# Mutating an antibody Fv against glycine cleavage system H protein

The target was the lipoyl-binding domain of glycine cleavage system H protein from Thermoanaerobacter sp.

Target sequence (residues unprefixed): KAYIGITDYAQHSLGNIVYIELPEVGAELSAGDVLGVVESVKAASDVYTPVDGKVLEVNNAIVDDPSLVNNDPYGSWMALVE

Starting Fv (heavy chain H:, light chain L:, each numbered sequentially): VH: QVQLVQSGAEVKKPGSSVKVSCKASGYTFKDYRISWVRQAPGQGLEWMGRILPGIGSKNYAQKFQGRVTITADKSTSTAYMELSSLRSEDTAVYYCARAMNRFIRALSLDYWGQGTTVTVSS VL: QSVLTQPPSASGTPGQRVTISCSGSSSEIGSARINWYQQLPGTAPKLLIYDNDERLRGVPDRFSGSKSGTSASLAISGLQSEDEADYYCAAWLISKRRGVFGGGIKLTVL

Predicted starting complex, target first:
């Protein structure tokens, strides 16, 4: 099992996050696949999965409040992958 | 040579459901959003919802929440829109359309299907 | 009410410049990216302008888009009879997580 999220460095580069899109629970992903999309006022960035696996959970809190990624980047995980 | 080919016209009774397909070709299906847009006779365009096939994420217009289901089958490069509990006011042409890129703030639909006429009558 | 409002019709004569408007009712439209679509009778809409003022490849340069605050405009210079169509503005509303189209405007070429 692995939690995947955006790094503190990556969120600094993007600026204020205004929208996050996460995968559907049950999605089957291969390493290097897009896991989610993060959009700031400046830019959009894909987040890639480093591992193969099925998406078990997603963090709906950051979908509802994207600013949590900027304010608490290590506590703001995106997806749990098996 | 991006192409979106939709299923054929449907005639439905009130209370039933319709499922329209949209077969994509000429691009990497999983990487581009598909929106569904409908147009009732003599009326304007109405956005219904969208999907990003690669991750299965969806957005629905509030008006259709609970009645519309948008799905995608990556193995066949086909998107689907199902509308349930049909009423006469659901009579419309239903279009699928591809977004130019993944940018969330860009409703830039650069390729459209040919449209599928759905008629709801008793 | 509609988030994007367009007048129901406009007209012009061949060779004229016409401007088609799109007014946003929400301050959110100020930061939105406006797209413009042309729809000829019996056909699917065709994207003309994206990101407020970017012309899609293959669209004649007599079509131009602009945006100021919550108002956007599509200008058509050198109006031609084949420009007779319905025109829609559209945007994505981030806070509401949905797309929206204006009501459309029927352009008649006299």
């Amino acid at each position: 099992k692995a939690y995947i999220g955006i790094t503190d460095y990556a969120q600094h580069s993007l600026g204020n996050i205004v929208y996050i899109e996460l995968p559907e629970v049950g999605a089957e992903l291969s390493a290097g696949d897009v896991l989610g999309v993060v959009e700031s006022v400046k830019a959009a960035s894909d987040v890639y999965t480093p591992v193969d696996g099925k998406v078990l959970e997603v963090n709906n809190a950051i979908v509802d409040d994207p600013s949590l990624v900027n304010n608490d980047p290590y506590g703001s995980w995106m997806a749990l992958v098996e | 040579q991006v192409q979106l080919v939709q299923s054929g016209a449907e005639v439905k009774k009130p209370g039933s459901s319709v499922k329209v397909s949209c077969k994509a070709s000429g691009y990497t299906f999983k990487d581009y959003r598909i929106s569904w847009v409908r147009q009732a006779p003599g009326q304007g365009l109405e956005w219904m919802g969208r999907i990003l096939p690669g991750i299965g994420s969806k957005n629905y217009a509030q008006k259709f929440q609970g009645r519309v289901t948008i799905t995608a089958d990556k193995s066949t490069s086909t998107a689907y829109m199902e509308l349930s509990s049909l009423r006469s006011e659901d009579t419309a042409v239903y279009y699928c359309a591809r977004a130019m890129n993944r940018f969330i703030r860009a409703l830039s639909l650069d390729y459209w299907g040919q449209g599928t006429t759905v008629t709801v009558s008793s | 009410q509609s988030v994007l409002t367009q007048p129901p019709s406009a007209s012009g004569t061949p060779g004229q410049r016409v401007t088609i408007s799109c007014s946003g009712s929400s301050s959110e439209i100020g930061s939105a990216r406006i797209n413009w679509y042309q729809q000829l009778p019996g056909t699917a809409p065709k994207l003309l302008i994206y990101d407020n003022d970017e012309r899609l490849r293959g669209v004649p340069d007599r079509f131009s888009g602009s945006k100021s605050g919550t108002s956007a405009s599509l200008a058509i210079s050198g109006l031609q009879s084949e420009d007779e169509a319905d025109y829609y503005c559209a945007a994505w509303l981030i806070s509401k997580r949905r797309g929206v189209f204006g009501g459309g405007i029927k352009l008649t070429v006299l």

Nothing was measured in a lab; every structure and effect was a computed prediction.

## Variant 1: leucine in place of H:Ser57, arginine in place of H:Phe103

H:Ser57 in CDR-H2 hydrogen-bonded to Glu21, and H:Phe103 in CDR-H3 rested against Ala44. Taken together, the mutations appeared to strongly disfavor predicted binding, and the starting design remained the current lead. No reliable pose emerged. Leucine cannot make serine's hydrogen bond, but this variant could not separate the two changes.

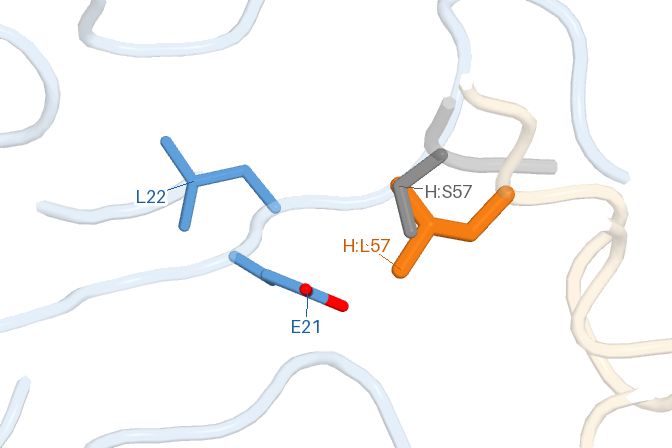
Leucine in place of H:Ser57 near Glu21 and Leu22, with the old side chain gray, the new one orange and target residues blue. Only one of the repeated predictions is pictured each time, with dashes for its possible hydrogen bonds; the discussion ignores those that don't recur across predictions.

## Variant 2: serine in place of both H:Gly56 and H:Arg102

H:Gly56 in CDR-H2 grazed Glu24, while H:Arg102 in CDR-H3 lay against Val34 and salt-bridged to Asp46. On a quick pass, the pair seemed to hurt modelled binding and was dropped. The pose was uncertain, so losing the charge facing Asp46 was only a possible cause.

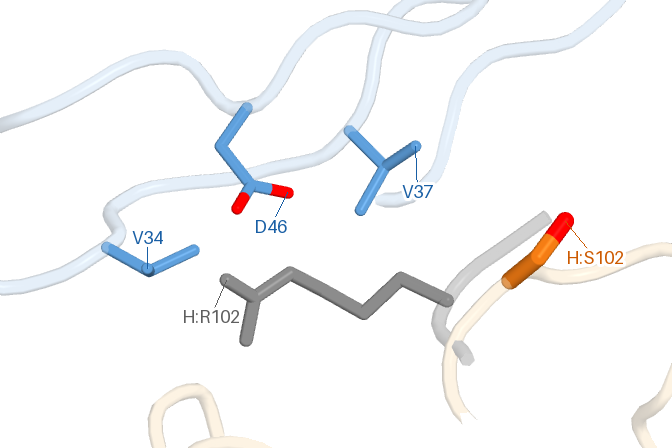
Serine in place of H:Arg102, with target Val34, Val37 and Asp46.

## Variant 3: leucine in place of H:Arg105

H:Arg105 in CDR-H3 held Glu39 through packing, a salt bridge and a backbone hydrogen bond, and also bonded to the backbones of Ser40 and Val41. Predicted affinity after the mutation was reduced, so arginine stayed. The complex could not be placed confidently, plausibly because a hydrocarbon side chain offers neither charge nor hydrogen-bond donors.

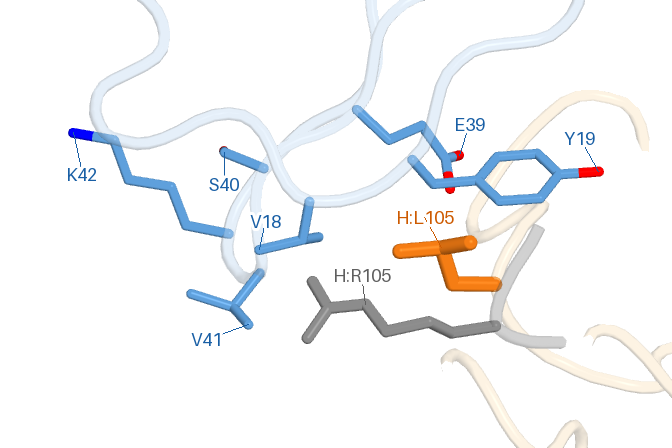
Leucine in place of H:Arg105, with target Glu39, Ser40 and Val41.

## Variant 4: leucine in place of H:Gly56

Lacking a side chain, H:Gly56 only brushed Glu24. For predicted binding, leucine was beneficial, and this variant became the current lead. The new side chain settled against Glu24 and Ala27, probably covering surface that glycine had left exposed.

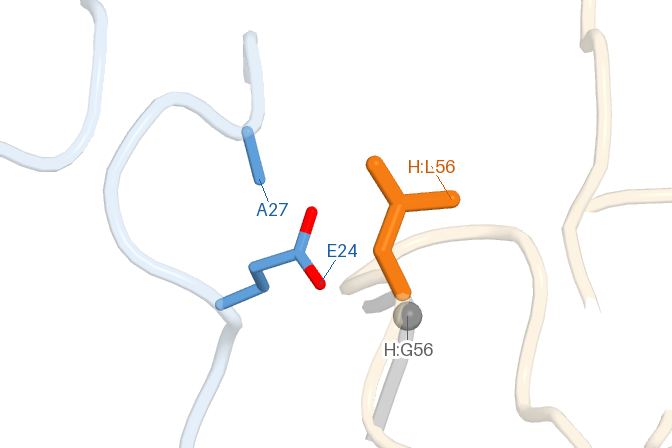
Leucine in place of H:Gly56, with target Glu24 and Ala27.

## Variant 5: glycine in place of H:Leu56, tryptophan in place of H:Arg105

H:Leu56 touched Glu24 and Ala27, and H:Arg105 bonded to Glu39, Ser40 and Val41. Taken together, the mutations appeared to disfavor computed binding and were discarded. Glycine again hardly reached Glu24, while tryptophan leaned on Glu39 and Ala44 without arginine's polar bonds. Either loss could have contributed.

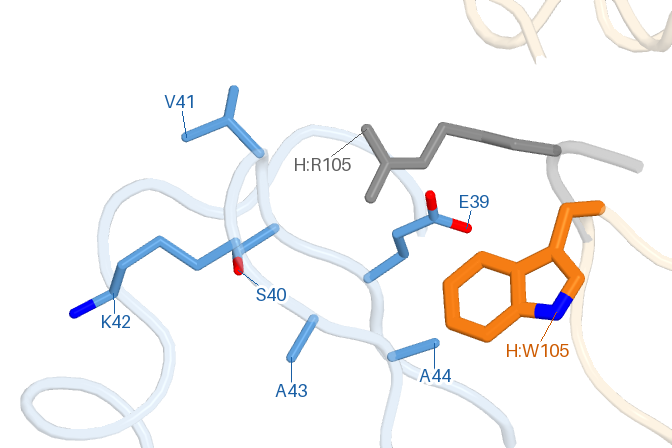
Tryptophan in place of H:Arg105, with target Glu39 through Ala44.

## Variant 6: glutamate in place of L:Gly30

L:Gly30 in CDR-L1 had no lasting target contact. A quick pass suggested that glutamate was binding-neutral in the prediction, and the current lead stood. H:Phe103 gained contact with Asp46, but the glutamate itself did not engage the target, which probably explained the indifference.

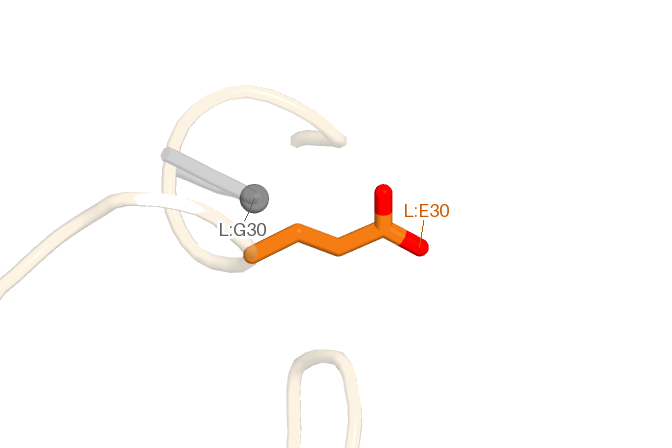
Glutamate in place of L:Gly30, with no target residue near enough to draw.

## Variant 7: glutamate in place of H:Arg33

H:Arg33 in CDR-H1 formed a salt bridge with Glu21. Expected affinity after the charge reversal was reduced, and arginine was kept. Glutamate found no stable partner, and H:Ile104 lost its packing against Glu39, although H:Ile55 gained some against Glu21. Losing the bond to Glu21 was the likely cost.

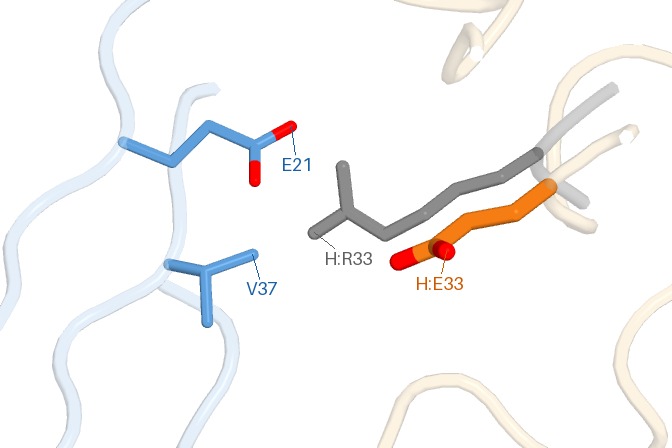
Glutamate in place of H:Arg33, with target Glu21 and Val37.

## Variant 8: lysine in place of H:Arg102

In the current lead, H:Arg102 salt-bridged to Asp46. For modelled binding, lysine was detrimental, and it was not adopted. It preserved the salt bridge, so the contacts did not explain the decline. Arginine's broader guanidinium group may simply have fitted the carboxylate better.

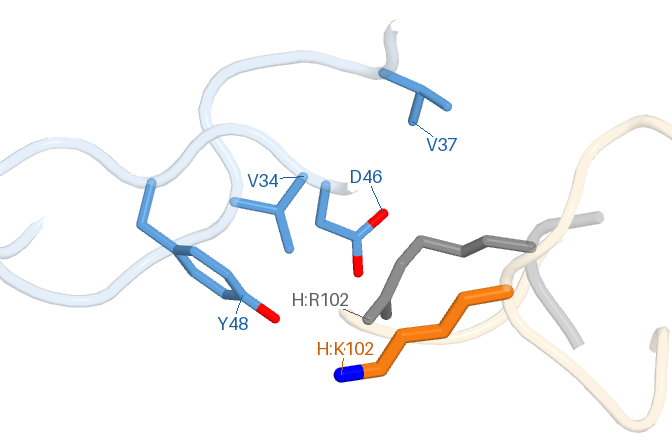
Lysine in place of H:Arg102, with target Val34, Asp46 and Tyr48.

## Variant 9: asparagine in place of H:Lys30, tyrosine in place of H:Ile104

H:Lys30 in CDR-H1 salt-bridged to Asp33. H:Ile104 in CDR-H3 sat against Tyr19 and Glu39, bonding to the latter through its backbone. Together, the mutations appeared to disfavor predicted binding, and neither was kept. Asparagine let go of Asp33, while tyrosine retained the packing but exchanged the backbone bond for another hydrogen bond to Glu39. Lost charge, added bulk or both may have mattered.

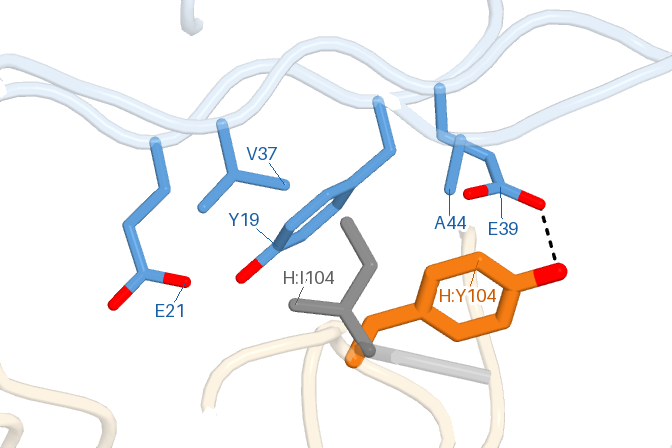
Tyrosine in place of H:Ile104, with target Tyr19, Val37 and Glu39.

## Variant 10: threonine in place of H:Ser57

H:Ser57 nestled against Glu21 and hydrogen-bonded to it. On a quick pass, threonine seemed to hurt computed binding, so serine stayed. Threonine still touched Glu21 but bonded to the Leu22 backbone instead, and a salt bridge between H:Arg50 and Glu21 disappeared. The extra methyl group may have disturbed this lead's arrangement around Glu21.

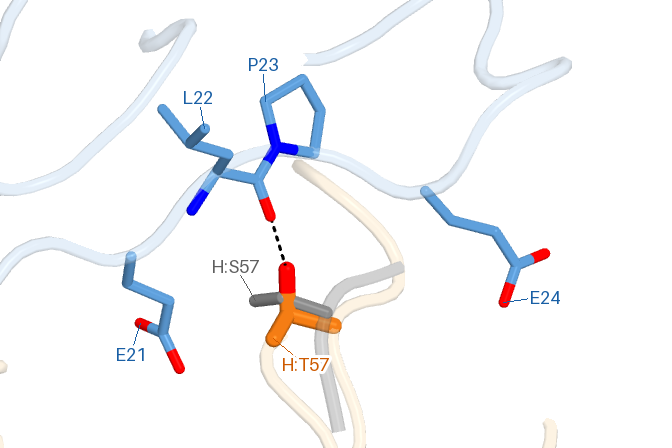
Threonine in place of H:Ser57, with target Glu21 through Glu24.

## Variant 11: arginine in place of H:Ile55

H:Ile55 in CDR-H2 lay against Pro23 and Leu35 and shared a backbone-to-backbone hydrogen bond with Glu24. Predicted affinity after the mutation was sharply reduced, leaving the current lead unchanged. There was no trustworthy pose, but a long, charged side chain presumably suited this nonpolar patch poorly.

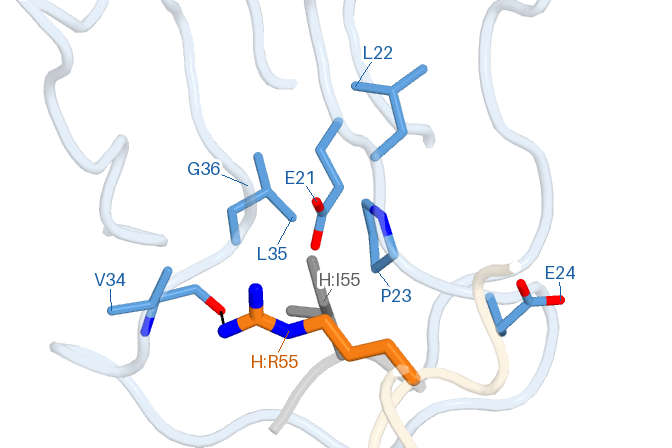
Arginine in place of H:Ile55, with target Pro23, Glu24 and Leu35.

## Variant 12: leucine in place of H:Ser57

This time H:Ser57, hydrogen-bonded to Glu21, was the only residue exchanged. For predicted binding, leucine was highly detrimental and was rejected. No dependable pose formed, suggesting that a bulky nonpolar group did not fit beside Glu21. This mutation alone might therefore have accounted for variant 1.

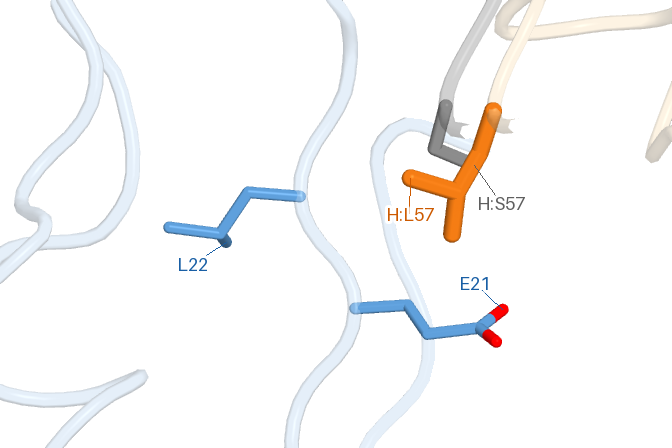
Leucine in place of H:Ser57, with target Glu21 and Leu22.

## Variant 13: histidine in place of H:Arg33

H:Arg33 paired its charge with Glu21. Taken on its own, histidine appeared binding-neutral in the model, and the current lead was retained. Histidine hydrogen-bonded to Glu21, while L:Trp92 gained packing against Tyr19 and L:Arg97 bonded to the Ile20 backbone. A hydrogen bond could apparently stand in for the salt bridge, perhaps helped by those light-chain contacts.

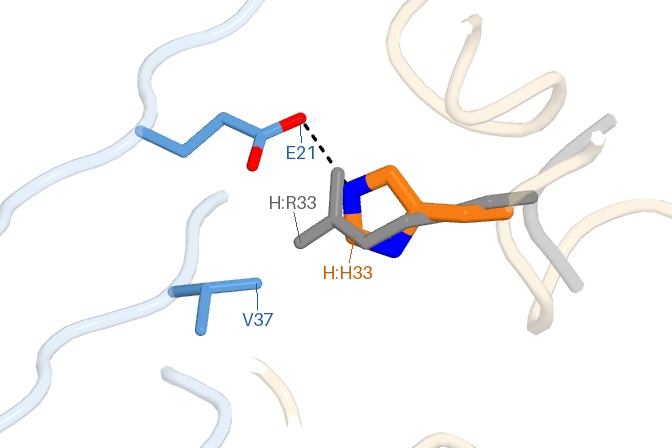
Histidine in place of H:Arg33, with target Glu21 and Val37.

## Variant 14: asparagine in place of H:Arg33

The arginine that bridged to Glu21 next became a short, neutral amide. A quick pass suggested that this hurt predicted binding severely, and it was dropped. The pose was unresolved. Asparagine may have fallen short of Glu21, although the contacts did not explain why it fared worse than glutamate.

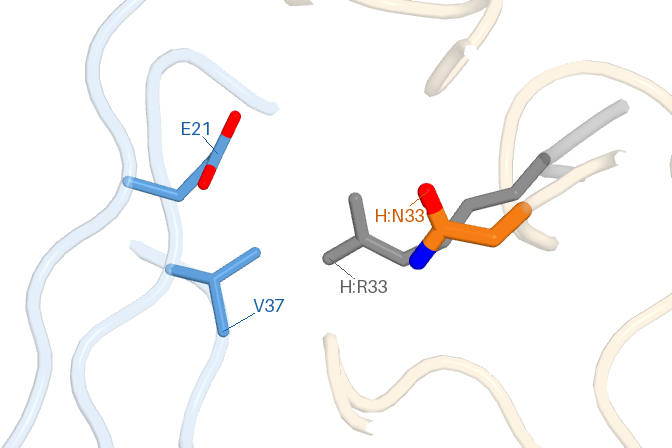
Asparagine in place of H:Arg33, with target Glu21 and Val37.

## Variant 15: glycine in place of H:Ser57

This mutation removed the side chain that H:Ser57 presented to Glu21. Computed affinity afterward was reduced, and serine was retained. Glycine only skimmed Glu21 and Leu22, and the H:Arg50 salt bridge to Glu21 was lost, although H:Ile55 gained contact there. Small size alone was apparently insufficient without the hydroxyl.

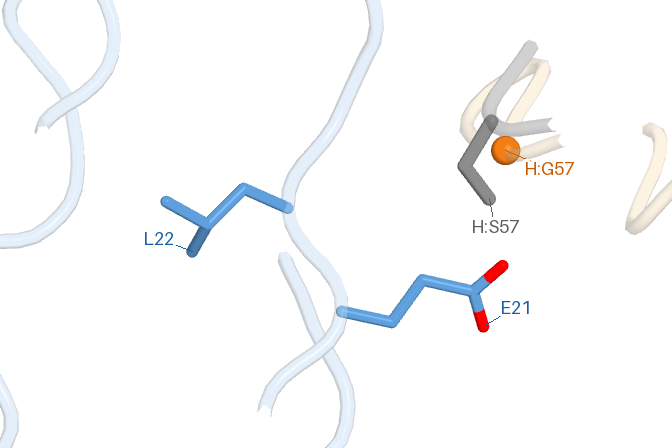
Glycine in place of H:Ser57, with target Glu21 and Leu22.

## Variant 16: lysine in place of H:Phe103, glutamate in place of L:Gly30

H:Phe103 rested on Ala44, while L:Gly30 had no consistent target partner. For modelled binding, the pair was beneficial, and both entered the current lead. Lysine lightly touched Glu39 and Ala44, and glutamate stayed unengaged. H:Ile55 gained packing against Glu21 and H:Arg105 a backbone bond to Glu39, while H:Arg50 lost its bridge to Glu21. Because glutamate alone had been neutral, lysine was the likelier contributor, perhaps by adding positive charge near an acidic surface.

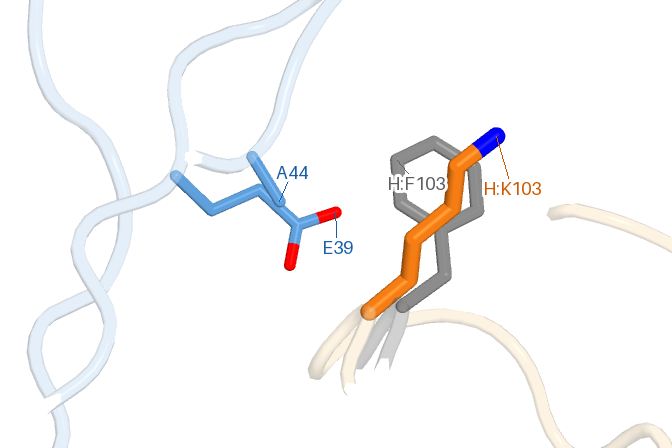
Lysine in place of H:Phe103, with target Glu39 and Ala44.

## Variant 17: methionine in place of L:Trp92

L:Trp92 in CDR-L3 made only glancing contact with Tyr19. Taken on its own, methionine appeared to favor predicted binding, and it joined the current lead. It made no persistent target contact itself. However, H:Arg105 now reached Tyr19, the L:Ile94 backbone bonded to Tyr19, and L:Arg97 moved its hydrogen bond from the backbone of Val63 to that of Ile20. The slimmer, flexible side chain may have let its neighbors settle closer.

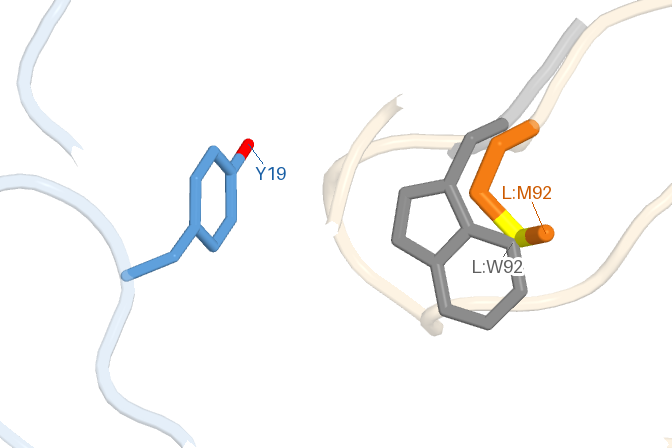
Methionine in place of L:Trp92, with target Tyr19.

## Variant 18: threonine in place of H:Ser57, lysine in place of H:Arg105

H:Ser57 bonded to Glu21, while H:Arg105 engaged Tyr19, Glu39, Ser40 and Val41. Predicted affinity after both mutations was essentially unchanged, and neither was carried forward. Threonine again bonded to the Leu22 backbone. Lysine kept hydrogen bonds to Glu39 and Val41 but lacked the salt bridge and the Ser40 bond, and L:Ile94 lost its bond to Tyr19. The contacts did not explain this tolerance, though threonine may have cost less with the H:Arg50 bridge already gone.

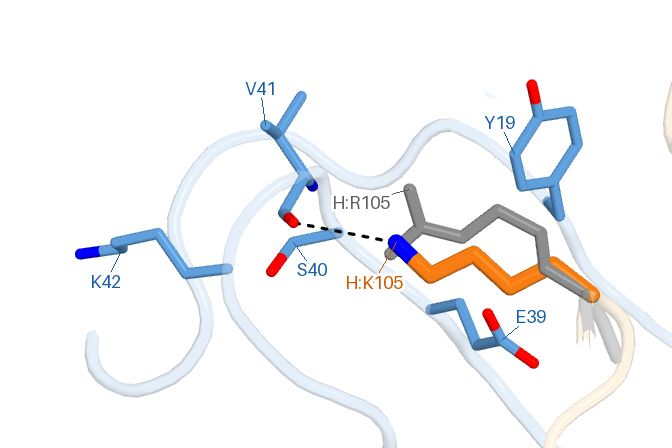
Lysine in place of H:Arg105, with target Tyr19, Glu39, Ser40 and Val41.

## The final design

Variant 17 was the best overall, carrying leucine in place of H:Gly56, lysine in place of H:Phe103, glutamate in place of L:Gly30 and methionine in place of L:Trp92. Its predicted binding was far better than the starting design's, with moderate confidence in the interface.

Final sequence: VH: QVQLVQSGAEVKKPGSSVKVSCKASGYTFKDYRISWVRQAPGQGLEWMGRILPGILSKNYAQKFQGRVTITADKSTSTAYMELSSLRSEDTAVYYCARAMNRKIRALSLDYWGQGTTVTVSS VL: QSVLTQPPSASGTPGQRVTISCSGSSSEIESARINWYQQLPGTAPKLLIYDNDERLRGVPDRFSGSKSGTSASLAISGLQSEDEADYYCAAMLISKRRGVFGGGIKLTVL

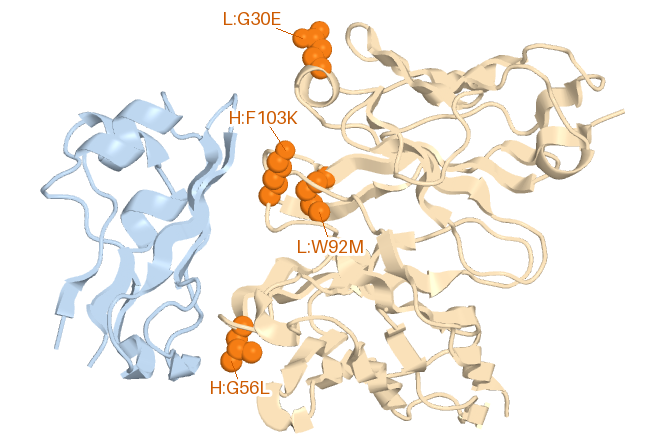
The whole final complex, with the target pale blue, the binder pale orange and side chains that differ from the start as orange spheres.

## What this target wants from a binder

The predictions favored positive charges and hydrogen-bond donors facing the target's acidic residues. Glu21 was best served by a small hydroxyl side chain at H:57, preferably serine, and by arginine or histidine at H:33. Asp46 preferred arginine to lysine at H:102. The stretch from Glu39 to Val41 suited arginine at H:105, with lysine tolerated in one paired variant. Salt bridges from H:Lys30 to Asp33 and from H:Lys58 to Glu24 extended this pattern, though neither was tested alone, and lysine probably helped at H:103.

They also favored aliphatic packing: H:Ile55 against Pro23 and Leu35, and H:Leu56 against Glu24 and Ala27. H:Ile104 covered Tyr19 through Glu21, Val37 and Glu39, although its contribution was never isolated. Near Tyr19, methionine at L:92 did better than tryptophan, apparently indirectly.

The predictions argued most strongly against arginine at H:55, leucine at H:57 and asparagine at H:33. They also disfavored glutamate at H:33, glycine at H:57 and leucine at H:105, each of which removed a side chain that had bonded to a target carboxylate.